Scientist: The target is the Sigma 54 modulation protein / S30EA ribosomal protein from Nocardioides, possibly one domain of it: MKVQVNTDTNVDVHEARSDEITAEIAQSLARFEDRVTRVEVHLGNESAGRPTGDDFRCLIEARPAGMDPIAVTHHAATLTDALSGATDRIEARLTSTFERKEGHESRDTIRGH

The starting nanobody, numbered sequentially along the chain, is: QVQLQESGGGLVQAGGSLRLSCAASGGTFRIRAMGWFRQAPGKEREFVAASRLASGSTYYADSVRGRFTISRDNAKNTVYLEMNSLKPEDTAVYYCAAQRGILGDVENEANVDFWGQGTQVTVSS

A model of the two together, with the target as the first chain:
């Protein structure tokens, strides 16, 4: 699994912070390592210079092997909350996607409710 | 739901050493940082040390830097605090703390999601 972090021009994330974000995303999605080839993280700030609440945006795109990309977006007042929220959403989306695929292949069983 | 189990507290003479452990278990919540706060009688609880579990980055309060070392064992979901050159002012209840947030401020108690019950460290003169 390769993790790439991209920032809009109005978000200042230096290399050491980008490496920490990469490590956190990779660990959070580690259980999907065999099924997801690439994860892209895009960080933005919609109210540059003037805080108005949910100013930070985090978009995460995951590329499951042999499947269409899956993307989620989360807005929050801090970078930490935007990252955390988007990470939780992509994890939930990947879980649902893989359970639906497995459920299709073994329809006669109830899976993880 | 997440449970933090501390161990290693006790009584030690000034200049001595102790090693605290904190193991996380239970629940399905991902823990992203673990560390220690302490509270002396009549004082507010204060930050001691923390580690980010993914990156291994470490953070220390000024009062303990150079004397205390935090380390982690991710396979055991455990952090350790090696306390050397202990002083009477290090006497406190030490609380293990865990955070779920990505890259949260480790020194801010408001970011702590789970607390241990605390272990007493007493440094005699």
């Amino acid at each position: 699994m390769k993790v790439q972090v991209n920032t809009d021009t109005n978000v200042d994330v230096h290399e050491a912070r980008s490496d920490e974000i990469t490590a956190e995303i990779a660990q959070s999605l580690a259980r999907f390592e065999d099924r997801v080839t690439r994860v892209e993280v895009h960080l933005g700030n919609e109210s540059a210079g003037r805080p108005t609440g949910d100013d930070f945006r985090c978009l995460i795109e995951a590329r499951p092997a042999g499947m269409d990309p899956i993307a989620v977006t989360h807005h929050a007042a801090t970078l930490t909350d935007a990252l955390s929220g988007a990470t939780d959403r992509i994890e939930a989306r990947l879980t649902s996607t893989f359970e639906r695929k497995e459920g299709h292949e073994s329809r006669d069983t109830i899976r993880g409710h | 739901q997440v449970q933090l189990q501390e161990s290693g507290g006790g009584l030690v003479q000034a200049g001595g050493s102790l090693r605290l452990s904190c193991a996380a278990s239970g629940g399905t919540f991902r823990i992203r940082a673990m560390g220690w706060f302490r509270q002396a009688p009549g004082k507010e609880r204060e930050f001691v040390a923390a580690s980010r579990l993914a990156s291994g980055s470490t953070y220390y309060a000024d009062s303990v830097r150079g004397r205390f070392t935090i380390s982690r064992d991710n396979a055991k979901n455990t952090v350790y605090l090696e306390m050397n050159s202990l002083k009477p002012e290090d006497t406190a209840v030490y609380y293990c703390a865990a955070q779920r947030g990505i890259l949260g401020d480790v020194e801010n108690e408001a970011n702590v999601d789970f607390w241990g019950q605390g272990t007493q460290v007493t440094v005699s003169s």

Colleague: Every structure and binding outcome here is computed, not measured.

Scientist: Take binder substitutions R30D, I102V and L103P. In CDR1, R30 contacts target S28 and forms a salt bridge with E91. In CDR3, I102 packs against target E24, L83, S84 and T87, and L103 against R17, E20, I21 and E24. Is this variant better, worse or the same as the start, our reference?

Colleague: Far worse, by prediction, with no reliable pose. Aspartate may repel target E91, and the smaller CDR3 side chains may cover less surface, but these effects can't be separated.

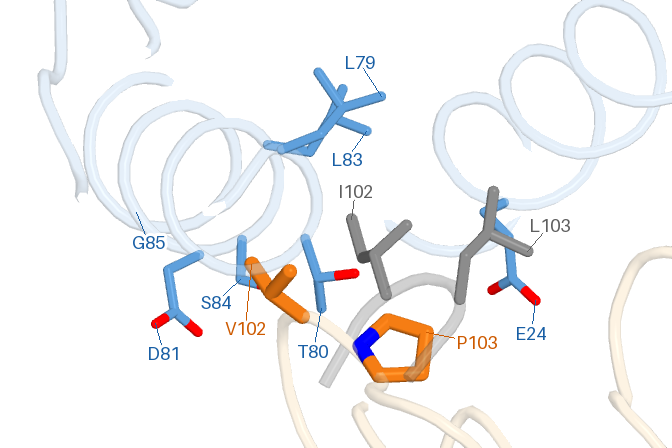
I102V and L103P overlaid on the reference pose near target E24, T80, L83 and S84, with old side chains gray, new ones orange and target residues blue. Only one of the repeated predictions is pictured each time, with dashes for its possible hydrogen bonds; the discussion ignores those that don't recur across predictions.

Scientist: Claim: R30Y, A54L and L103Q leave binding about equal. Binder A54, in CDR2, rests against target A23, E24 and Q27. True or false?

Colleague: False; predicted binding is far weaker, and the placement is uncertain. Tyrosine cannot keep the salt bridge, and leucine may crowd the helix where alanine fits.

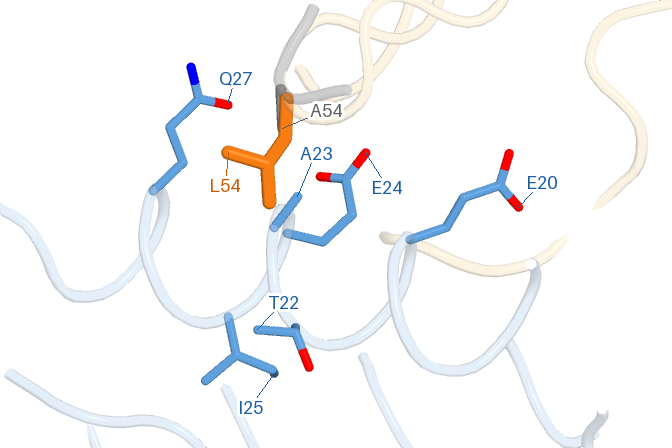
A54L overlaid on the reference pose beside target A23, E24 and Q27.

Scientist: I'm thinking about S55D, I102F and G104S. Binder S55 only grazes target E20 and A23, and G104 grazes T80. Worth it?

Colleague: Probably not; binding is predicted to fall sharply, with no dependable pose. Aspartate would approach the acidic target E20, and phenylalanine may be too bulky for isoleucine's site.

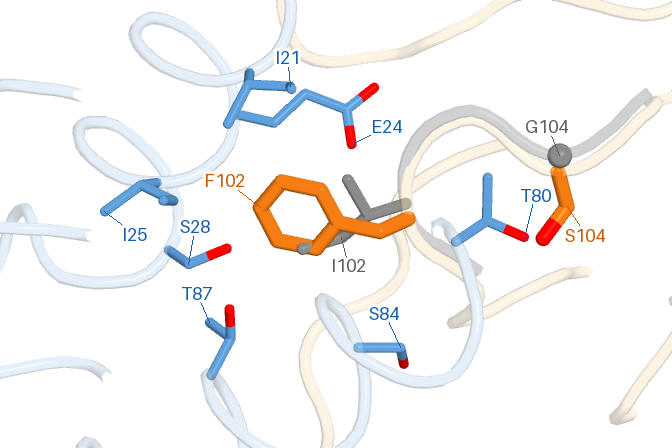
I102F and G104S with target E24, I25, T80, S84 and T87.

Scientist: How does R32L, L53M and S55Y compare? Binder R32 hydrogen-bonds to target S28, L53 brushes Q27, and S55 has those faint contacts with E20 and A23.

Colleague: It is predicted to bind better and becomes the reference. L32 packs against target E24 and Q27, Y55 covers D19, E20 and A23, and M53 still only brushes Q27. Binder R52 gains a salt bridge to target E24, while the I31 backbone and framework N74 hydrogen-bond to Q27. Binder I102 and L103 stop packing against E24. Broader coverage of this helix plausibly helps, though no single substitution can take the credit.

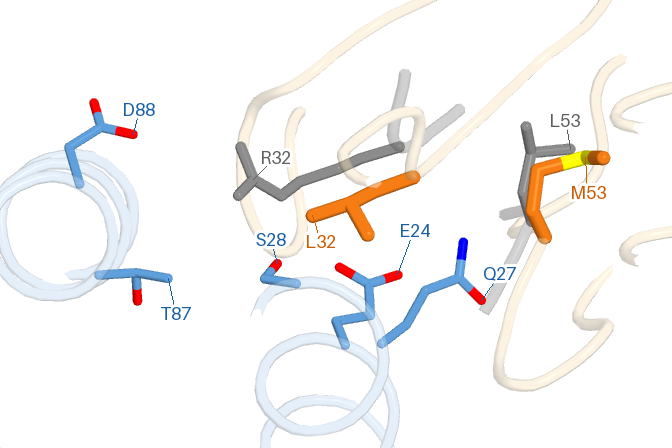
R32L and L53M with target E24, Q27 and S28.

Scientist: Claim: G104N binds about as well as the new reference. The glycine makes only slight contact with target T80. True or false?

Colleague: True, they are predicted to be about equal, so G104 stays. Asparagine also just grazes T80, although binder L103 regains its packing against target E24. Position 104 seems peripheral.

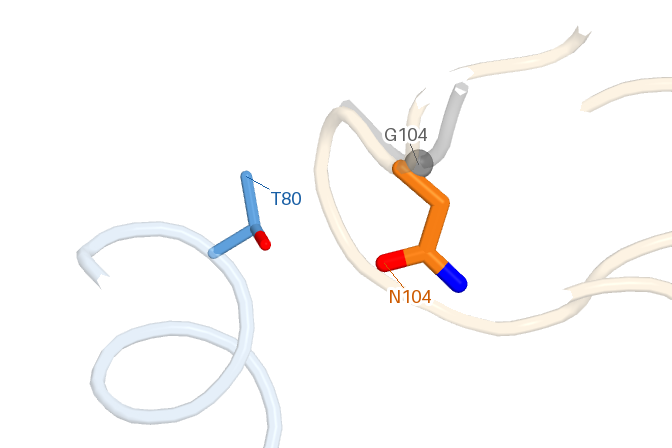
G104N beside target T80.

Scientist: Would A54N, Y55D and I102Q be worthwhile? Binder A54 and Y55 lie against the helix around target A23, and I102 against L83, S84 and T87.

Colleague: Probably not; a large loss is predicted, and no convincing complex forms. Polar groups replace packing side chains, and the aspartate would face target D19 and E20. Any of these could be responsible.

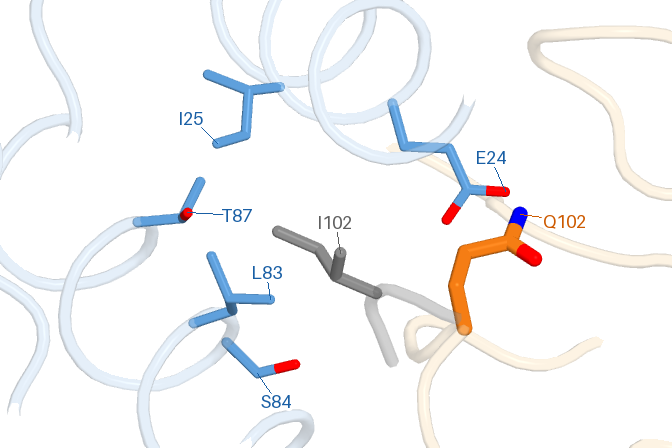
I102Q overlaid on the reference pose near target L83, S84 and T87.

Scientist: Is R30A, Y55G and I102Y better, worse or the same? In this reference, binder R30 pairs with target D88, Y55 covers D19, E20 and A23, and I102 sits against L83.

Colleague: Far worse in the prediction, without a trustworthy pose. The variant gives up a charge and an aromatic surface while putting a large ring at 102, which may not fit.

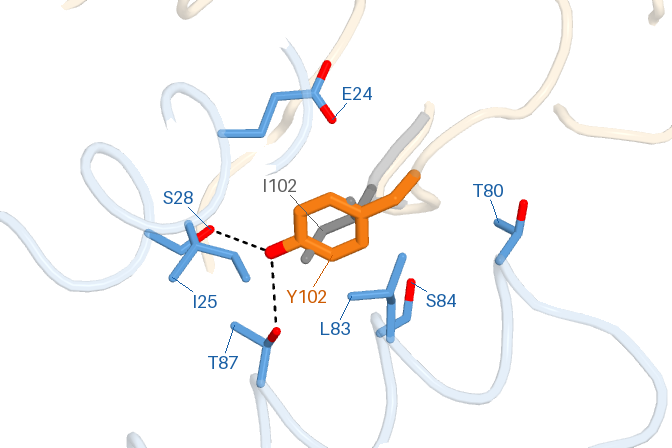
I102Y among target I25, L83, S84 and T87.

Scientist: Claim: L32Y, Y55F and G101D make no difference. Binder L32 packs against target E24 and Q27, Y55 lies over D19, E20 and A23, and G101 skims E24 and S84. True or false?

Colleague: False; modelled binding is much weaker and the pose unresolved. Y55F removes only a hydroxyl, so I would sooner suspect bulk at 32 or an acid near target E24, but that is inference.

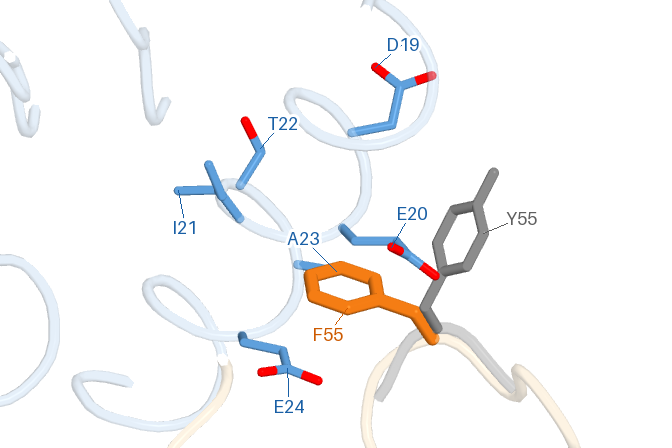
Y55F overlaid on the reference pose beside target D19, E20 and A23.

Scientist: What about R30L, R52N and Y59K? Binder R30 and R52 form salt bridges with target D88 and E24 respectively, and Y59 hardly reaches E20. Worth it?

Colleague: Probably not; predicted binding drops steeply, with no settled pose. The neutral replacements cannot keep those salt bridges, and a lysine elsewhere apparently doesn't compensate.

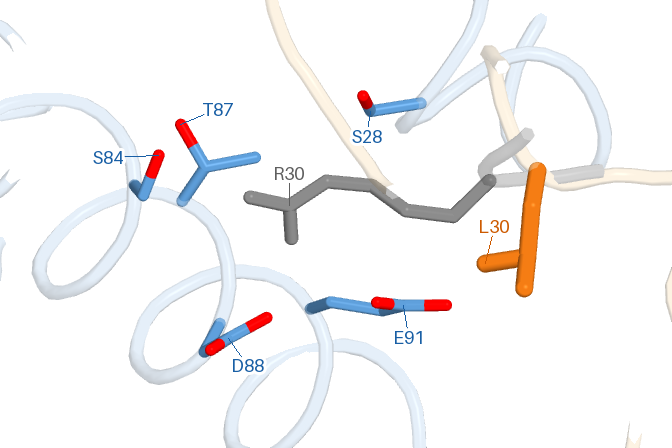
R30L overlaid on the reference pose near target S28, D88 and E91.

Scientist: Is G101M alone better, worse or the same? That glycine only skims target E24 and S84.

Colleague: Better, by prediction, and it becomes the reference. Methionine packs against target T80, and binder R30 adds a salt bridge to E91. The flexible side chain probably reaches surface that glycine leaves uncovered.

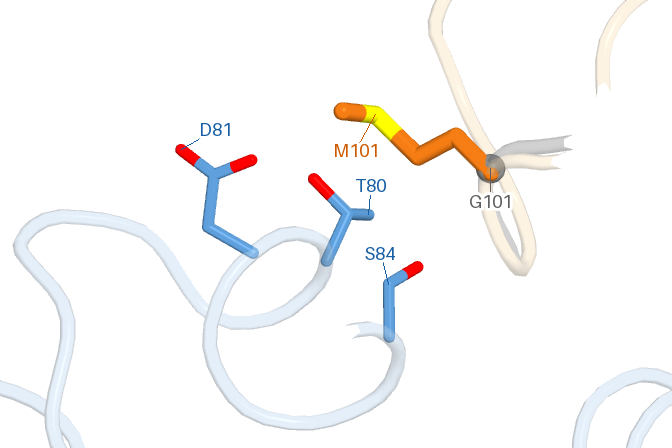
G101M with target T80, D81 and S84.

Scientist: Claim: R30K, L32R and I102L match this reference. Binder R30 now pairs with target D88 and E91, L32 rests on E24 and Q27, and I102 on I25, L83, S84 and T87. True or false?

Colleague: False; the variant is predicted to bind far worse and has no credible pose. Keeping the charge at 30 and the hydrophobicity at 102 is not enough here. Shape may matter, or restoring arginine at 32 may disturb the newer packing.

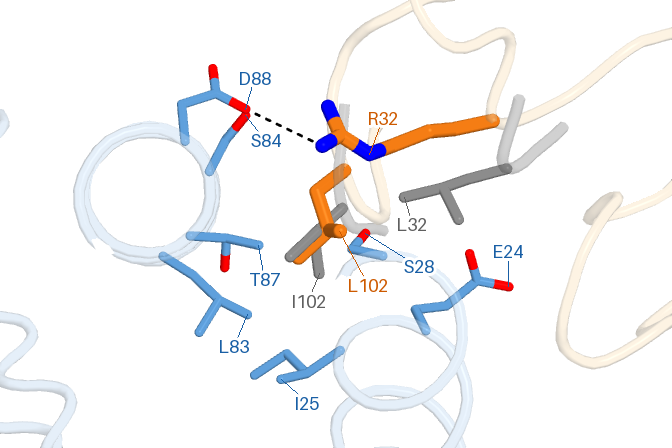
I102L and L32R with target E24, I25, L83 and D88.

Scientist: I'm considering R52L by itself, replacing the binder arginine that pairs with target E24. Worth it?

Colleague: Probably not; a large fall is predicted, and the pose becomes unreliable. This variant isolates position 52. Leucine offers no charge to an acidic patch, so the salt bridge is likely central, which also fits the earlier variant containing R52N.

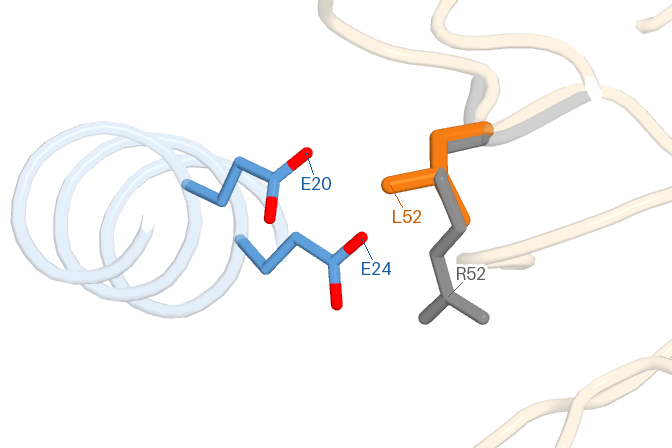
R52L overlaid on the reference pose near target E20 and E24.

Scientist: How does R30N, I102L and L103P compare? Binder R30 pairs with target D88 and E91. I102 packs around L83, with a backbone hydrogen bond to S84. L103 packs against R17, E20 and I21, with one to E24.

Colleague: It is predicted to bind worse, though it keeps a pose. N30 merely grazes target Q27 and S28, L102 packs only against L83 and T87, and P103, which has no backbone NH, only against E24. Binder I31 loses its bond to target Q27. Binder R52 gains a salt bridge to target E20 but approaches the like-charged R17. The lost salt bridges and backbone bonds probably outweigh that gain.

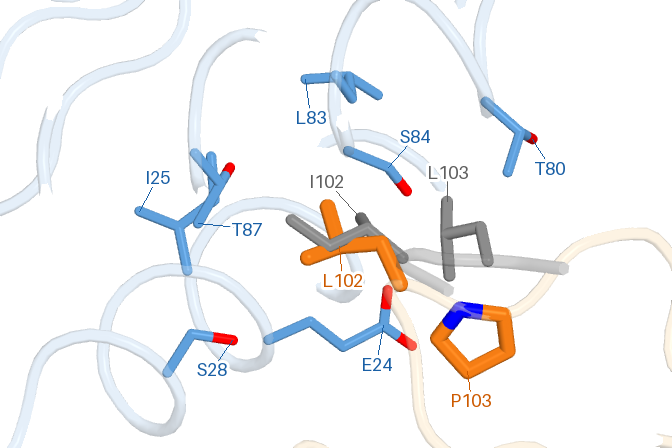
I102L and L103P with target E24, L83 and T87.

Scientist: Claim: F29P, R52N and Y55D leave binding unchanged. Binder F29 lightly touches target Q27 and S28, R52 pairs with E24, and Y55 covers D19, E20 and A23. True or false?

Colleague: False; predicted binding is far poorer, with no clear pose. Losing R52 may be enough by itself, and aspartate at 55 would add negative charge opposite an acidic surface.

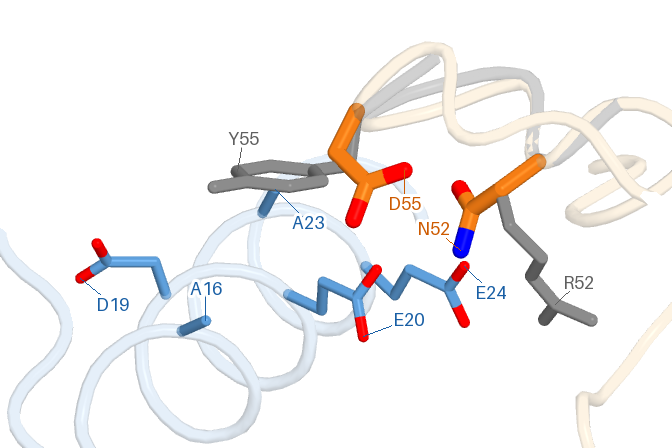
Y55D and R52N overlaid on the reference pose near target D19, E20 and E24.

Scientist: Are F29R, M101H and L103N worth it? Binder F29 grazes target Q27 and S28, M101 packs against T80, and L103 against R17, E20 and I21.

Colleague: Probably, yes. A gain is predicted, and this becomes the reference. N103 hydrogen-bonds to target R17 and E20, packs against R17 and I21, and keeps the backbone bond to E24. Binder R29 bonds to target Q27 through its backbone and packs against target R31 despite their like charges. H101 makes only light contacts. Binder R52 and Y59 gain a salt bridge and a hydrogen bond, respectively, to target E20. That polar network may explain the gain, though the substitutions aren't separated.

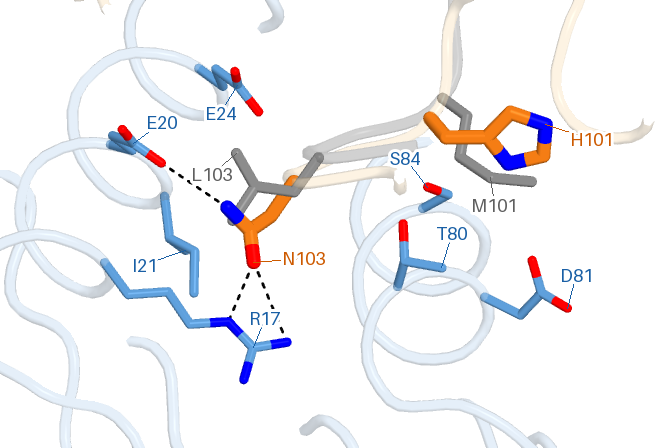
L103N and M101H with target R17, E20, I21, E24 and T80.

Scientist: Is L32H, M53H and I102L better, worse or the same? Binder L32 packs against target E24 and Q27, M53 brushes Q27, and I102 packs against E24, I25, L83 and S84.

Colleague: Far worse, as modelled, with no secure pose. Histidine may pack poorly at 32, and leucine branches differently from isoleucine, but the cause is unresolved.

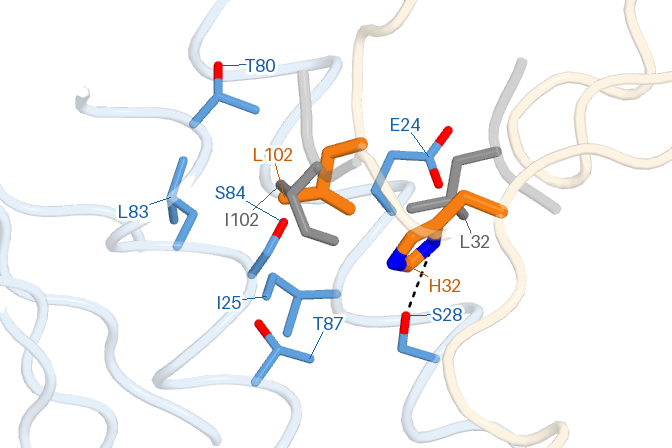
I102L and L32H with target E24, I25, L83 and S84.

Scientist: Which design is best overall?

Colleague: The one carrying F29R, R32L, L53M, S55Y, G101H and L103N. It has a confidently modelled interface and is predicted to bind far better than the start: QVQLQESGGGLVQAGGSLRLSCAASGGTRRILAMGWFRQAPGKEREFVAASRMAYGSTYYADSVRGRFTISRDNAKNTVYLEMNSLKPEDTAVYYCAAQRHINGDVENEANVDFWGQGTQVTVSS

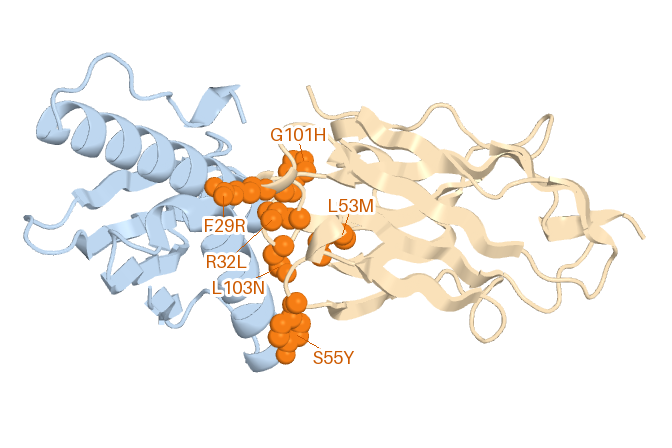
The final complex, with the target pale blue, the binder pale orange and side chains that differ from the start as orange spheres.

Scientist: What does this target want from a binder?

Colleague: The predictions favor positive charge facing its acidic helices: binder R52 against target E20 and E24, the best-isolated requirement, and R30 against D88 and E91. They favor isoleucine at binder 102, against target I25 and L83, with leucine at 32, a small alanine at 54 and tyrosine at 55 lying along the helix from D19 to Q27. Binder S57, Y59 and N103 supply hydrogen bonds to target E20, while N74 and the CDR1 backbone engage Q27. Binder 101 accepts methionine or histidine, and 104 tolerates asparagine.

The predictions argue against removing R52. Variants that replace R30 or I102, introduce proline, or put aspartate at 30, 55 or 101 also all fare worse, though always with other substitutions alongside.